Swapping side chains in a minibinder against colipase

The binder covers a surface of Xenopus tropicalis colipase made mostly of loops, where hydrophobic side chains lie among polar and charged ones. It is 80 residues long and faces this surface with helices 1 and 3.

Target sequence: IPDEKGLIFNLDNGELCLQTAQCKSGCCHRNSGVSLARCAPKAAETQKCSPLHIYGTYYFCPCESGLTCEVDRSIVGSITNTDYGYCEDQNNTTI

Starting binder: SAEMKMRMIFLEEVQKALNKGEFKKAKNENEARNLFKRIMKIVKKKMDEPMSKKDVKMVTFELFMYLMQVYKRVMKKLAQ

Structure prediction before any mutation:
């Protein structure tokens, strides 16, 4: 039982991480495949997001609970090495 | 990817080292660096996928920075 006090798991935002399960937020974020990764908050409404849930690290965090990552089809031919969308509340009924 | 495999193996070895008390035995940063080298030797033996020398160098730096974060947290707890 290796880590009960946040030495490896249950890390706060900004702390170095190697994979997403270590982070309280559920997102271990890096800007590139070889840059340092740090725990980061999930994407809020209108922010860029990953449509996929993965075990490793993210170039774009997945959406907050209750939001859906909607892929922007205008990203032509560069269905990038990193797919992304924007977080939207598709179930929200606004007046 | 090979980079993520290296990271996952490393994290597992860090867990083992914590459980064995090897971080507490490292009394200074030089000893923590030696611990890193021992862990990396194990990780490299378990890697069976090629990586570019550039990628190995960059991921190795990341893993070192991560290990030093763990070491600092262990030392902080011992000082309390």
């Amino acid at each position: 039982i290796p880590d009960e006090k946040g030495l490896i798991f249950n890390l706060d935002n900004g702390e170095l991480c190697l994979q997403t399960a270590q982070c309280k937020s559920g997102c271990c974020h890096r800007n590139s495949g070889v840059s340092l990764a740090r725990c980061a908050p999930k994407a809020a409404e209108t922010q860029k997001c990953s449509p996929l849930h993965i075990y490793g690290t993210y170039y774009f965090c997945p959406c907050e609970s209750g939001l859906t990552c909607e892929v922007d089809r205008s990203i032509v031919g560069s269905i990038t090495n990193t797919d992304y969308g924007y977080c939207e509340d598709q179930n929200n009924t606004t007046i | 990817s090979a980079e993520m495999k290296m990271r996952m193996i490393f994290l597992e070895e860090v867990q083992k080292a914590l459980n064995k008390g090897e971080f507490k035995k490292a009394k200074n940063e030089n000893e923590a660096r030696n611990l890193f080298k021992r862990i990396m030797k194990i990780v490299k033996k378990k890697m069976d996928e090629p990586m570019s020398k550039k990628d190995v160098k960059m991921v190795t730096f990341e893993l070192f920075m991560y290990l030093m974060q763990v070491y600092k947290r262990v030392m902080k707890k011992l000082a309390q």

All structures and binding effects here are computed estimates, untested by experiment. Each trial makes swaps in the current lead, the best binder so far.

1. What happens when Gln69 on helix 3 changes to Lys? The swap is predicted to be neutral and is not kept. Both side chains lie against target Leu16 and hydrogen-bond to its backbone. Lysine adds a salt bridge to target Glu15, with no apparent net benefit.

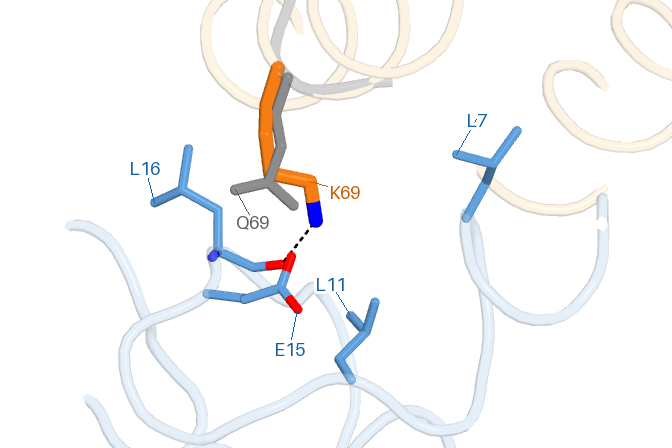
Gln69 to Lys near target Glu15 and Leu16, with the old side chain gray, the new one orange and target residues blue. These views use one predicted model apiece and draw its polar contacts as dashes; the discussion ignores those that don't recur across predictions.

2. How do Met4 to Leu on helix 1 and Met65 to Phe on helix 3 fare together? Predicted binding is weaker, so the current lead stands. Position 4 moves from target Gly56 to Tyr55, and Phe65 settles against target Leu36, which methionine only grazes. Binder Leu11 loses target Leu18, but neither swap can be blamed alone.

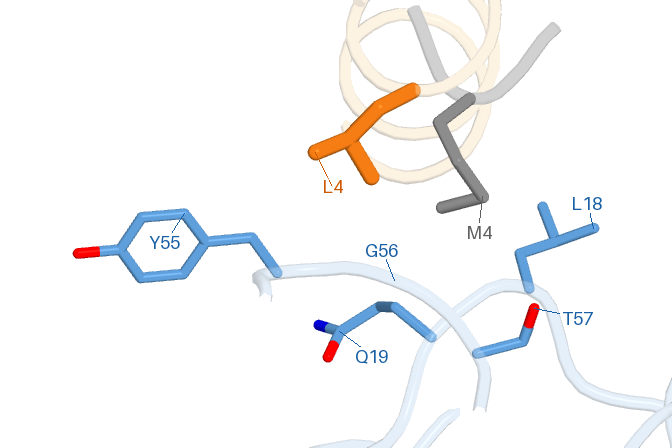
Met4 to Leu, with target Tyr55 and Gly56.

3. What about Arg7 to Leu on helix 1, with Asp55 to Asn, Met58 to Val and Lys77 to Asp on helix 3? The set is expected to hurt greatly and is dropped. In the current lead, Arg7, Met58 and Lys77 rest on target Leu18, Val34 and Leu7 respectively, while Asp55 skims Val34. The variant cannot be placed reliably, leaving the cause unknown.

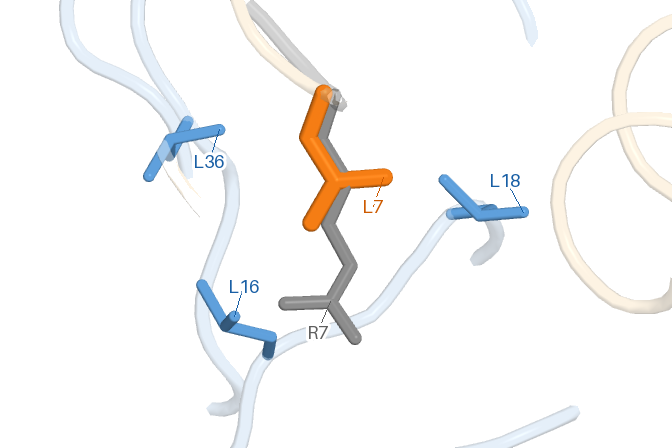
Arg7 to Leu, with target Leu16, Leu18 and Leu36 and the old binder laid onto the new pose.

4. What does Glu62 to Trp do on helix 3? It is expected to reduce affinity, so glutamate stays. Tryptophan keeps contact with target Leu18 and Leu36 and reaches Ala37 and Thr57, but forfeits the salt bridge to target Arg30. That charge pair probably matters more than extra packing.

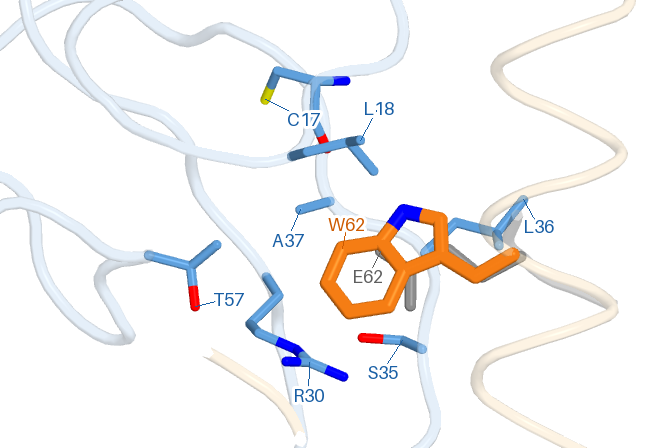
Glu62 to Trp, with target Leu18, Arg30 and Leu36.

5. How does helix 3 respond to Met65 to Ile and Tyr66 to Leu? Predicted binding is far weaker, and both are discarded. Tyr66 lies across target Leu16, Cys17 and Leu18 and hydrogen-bonds to Gln22, whereas Met65 hardly reaches the target. Losing the ring may be costly, but the swaps are not separated and the new pose is uncertain.

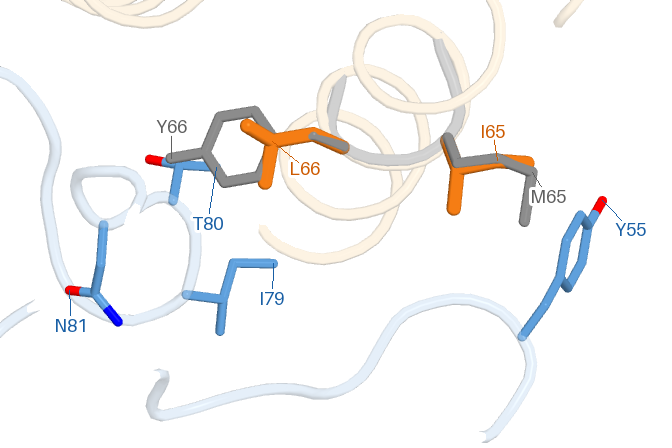
Tyr66 to Leu and Met65 to Ile, with target Tyr55 and Ile79 and the old binder laid onto the new pose.

6. What follows from Arg7 to Asp with Gln69 to Phe? The pair is predicted to be deleterious and is set aside. Position 7 gives up target Leu18 and a backbone hydrogen bond with Gly33, bonding to Gln19 instead. Phe69 still meets target Leu16, but its ring cannot replace glutamine's hydrogen bond. The whole binder shifts, and Met58 leaves target Val34.

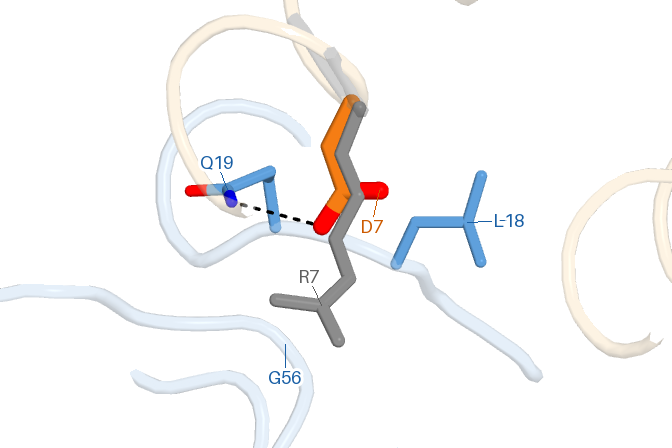
Arg7 to Asp, with target Leu18 and Gln19 and the old binder laid onto the new pose.

7. Does Met8 to Ser on helix 1 make a difference? Predicted binding is about the same, and methionine stays. The short serine only brushes target Gln19, where methionine packs, suggesting that this contact contributes little.

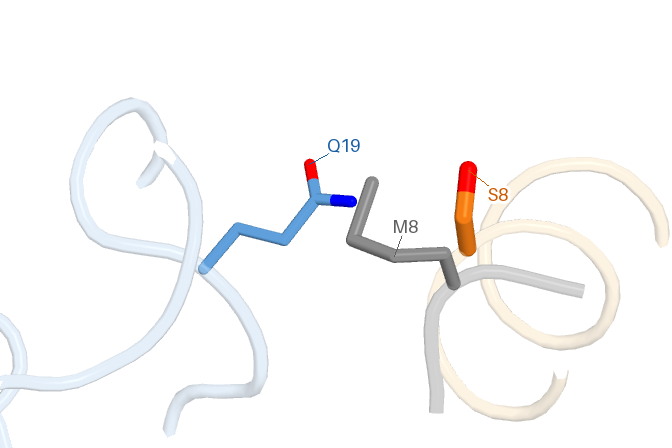
Met8 to Ser, with target Gln19.

8. What is the effect of Tyr66 to Phe? It is expected to enhance affinity, and this design becomes the current lead. Removing the hydroxyl ends the hydrogen bond to target Gln22. The ring keeps target Leu16 and Leu18 and trades Cys17 for Ile8, which binder Val14 now touches too. A fully nonpolar ring seems to suit this hydrophobic patch better.

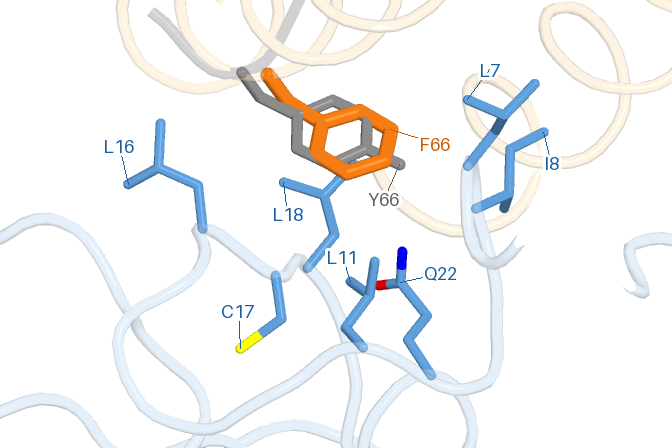
Tyr66 to Phe, with target Ile8, Leu16, Leu18 and Gln22.

9. What comes of Met4 to Asp, Lys46 to Gln, Met65 to Glu and Val70 to Thr, spread over three helices? Together they are predicted to be neutral, and none is kept. Asp4 loses target Gly56, while Thr70 gains target Ile8. Position 46 has no lasting target contact either way, and 65 remains marginal. Gains and losses may cancel.

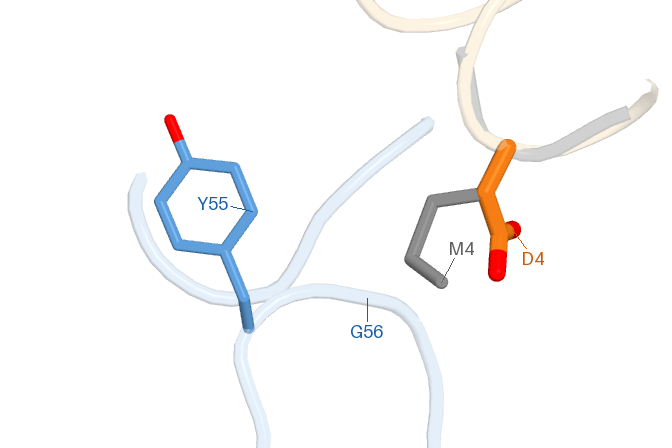
Met4 to Asp, with target Tyr55 and Gly56.

10. How do Lys24 to Asp in a loop and Met58 to Phe on helix 3 perform? They are expected to help, and both enter the current lead. Phe58 retains methionine's contact with target Val34 and extends to Ser35, while Asp24 just reaches target Ile1. The broad ring covering more of the target loop is a plausible reason, though neither swap is tested alone.

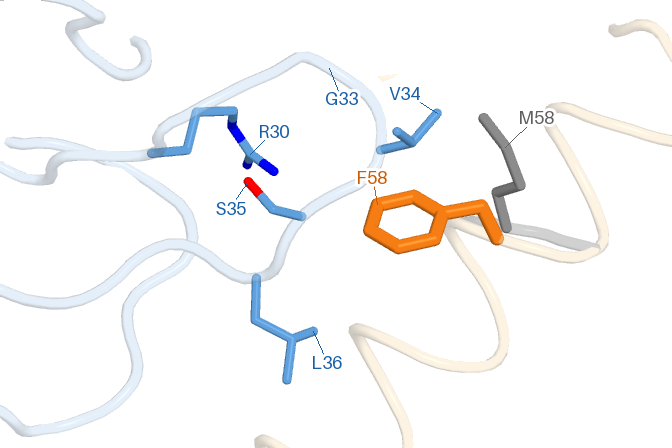
Met58 to Phe, with target Val34, Ser35 and Leu36.

11. What about Glu13 to Gln on helix 1, Phe36 to His on helix 2, and Val56 to Leu and Met65 to Glu on helix 3? Predicted binding is slightly stronger, so all four carry forward. The first three positions make no consistent target contact before or after, and Glu65, like methionine, only grazes target Leu16 and Leu36. The contacts do not explain the gain.

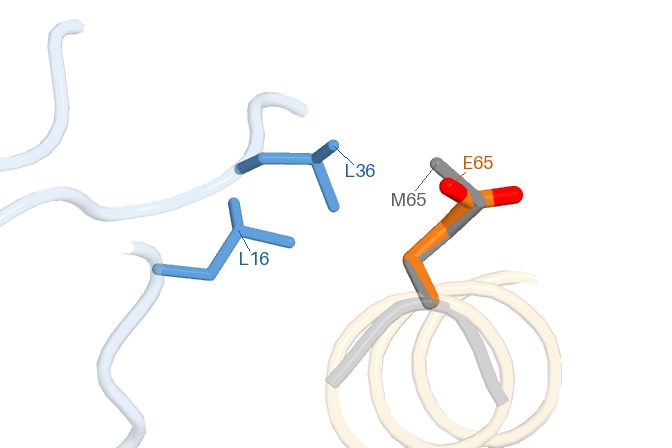
Met65 to Glu, with target Leu16 and Leu36.

12. How does Phe66 to Met compare? It is expected to hurt slightly, and phenylalanine stays. Methionine holds target Leu16 and Leu18 but exchanges Ile8 for Cys17, much as tyrosine does. A nonpolar ring that also reaches target Ile8 may fill this spot best.

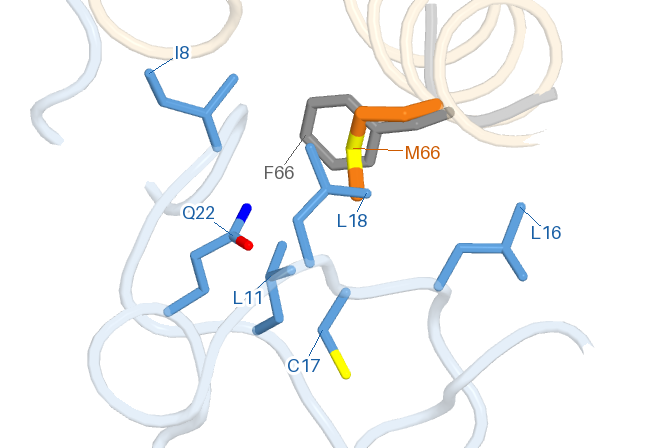
Phe66 to Met, with target Ile8, Leu16, Cys17 and Leu18.

13. What does Leu11 to Thr do on helix 1? Little change in affinity is expected, so leucine remains. Threonine replaces packing against target Gln22 with a hydrogen bond to it, and either interaction seems to serve.

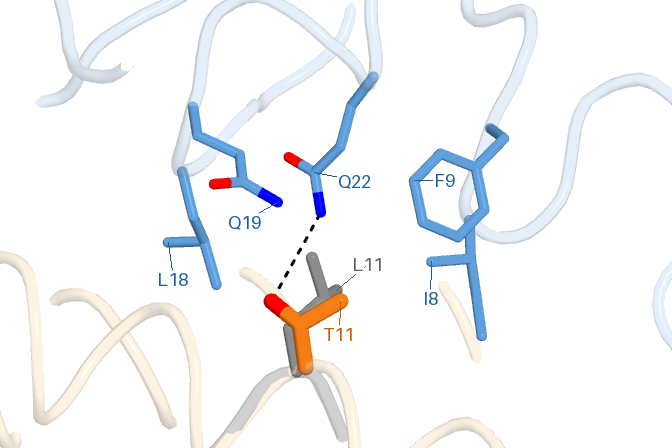
Binder Leu11 to Thr, with target Gln19 and Gln22.

14. Where does Leu63 to Ala on helix 3 leave the design? It is predicted to be slightly deleterious and is not adopted. Leucine touches target Leu18, which alanine appears too short to reach. Binder Phe10 and Leu11 gain contact with that residue, perhaps softening the loss.

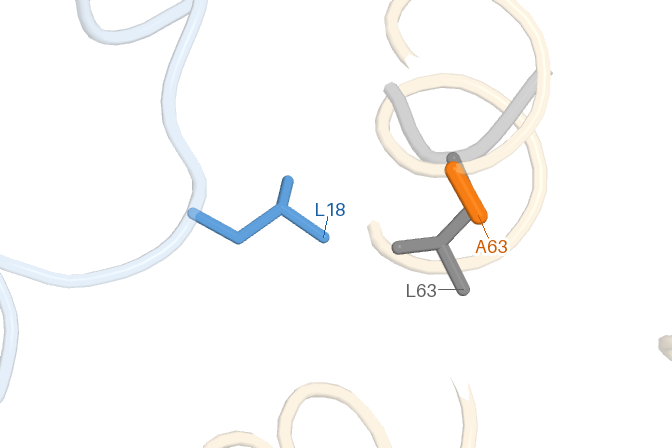
Leu63 to Ala, with target Leu18.

15. What happens with Phe58 to Tyr? Predicted binding is essentially unchanged, and the current lead stands. Phenylalanine lies against target Val34, Ser35 and Leu36. Tyrosine keeps the first contact and hydrogen-bonds to the backbone of the other two, apparently an even trade.

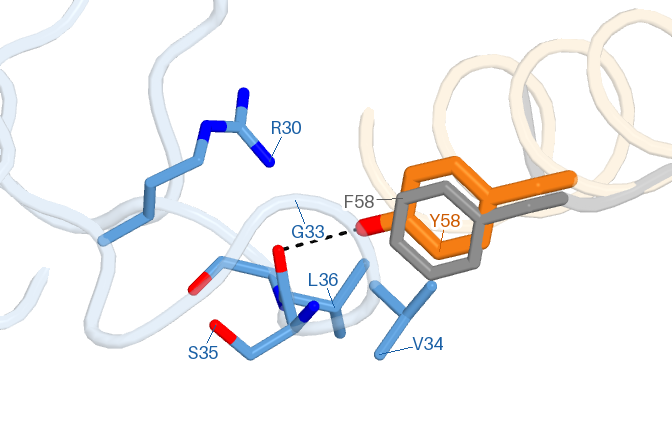
Phe58 to Tyr, with target Val34, Ser35 and Leu36.

The best design overall comes from trial 11, with predicted binding far stronger than at the start and a confidently modeled interface. It carries Glu13 to Gln, Lys24 to Asp, Phe36 to His, Val56 to Leu, Met58 to Phe, Met65 to Glu and Tyr66 to Phe.

Final binder: SAEMKMRMIFLEQVQKALNKGEFDKAKNENEARNLHKRIMKIVKKKMDEPMSKKDLKFVTFELFEFLMQVYKRVMKKLAQ

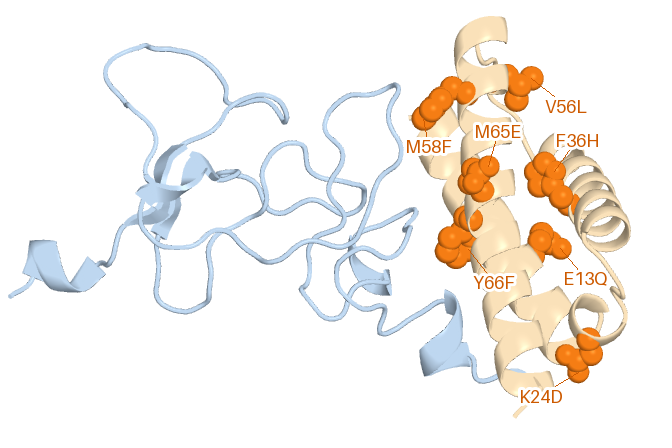
The final complex, with the target pale blue, the binder pale orange and side chains that differ from the start as orange spheres.

The predictions favor a binder that covers the target's Ile8, Leu16 and Leu18 with nonpolar side chains: phenylalanine at binder position 66, supported by leucine at 63. They also favor glutamate at 62, paired with target Arg30, and probably an aromatic ring at 58, either phenylalanine or tyrosine, over the target loop from Val34 to Leu36. Binder positions 8, 11 and 69 tolerate the polar replacements tried singly.

Swaps to avoid are tryptophan at 62 and, less strongly, alanine at 63 or methionine at 66. Replacing binder Arg7, putting leucine at 66, or pairing Leu4 with Phe65 also looks risky, although that evidence comes only from combined swaps.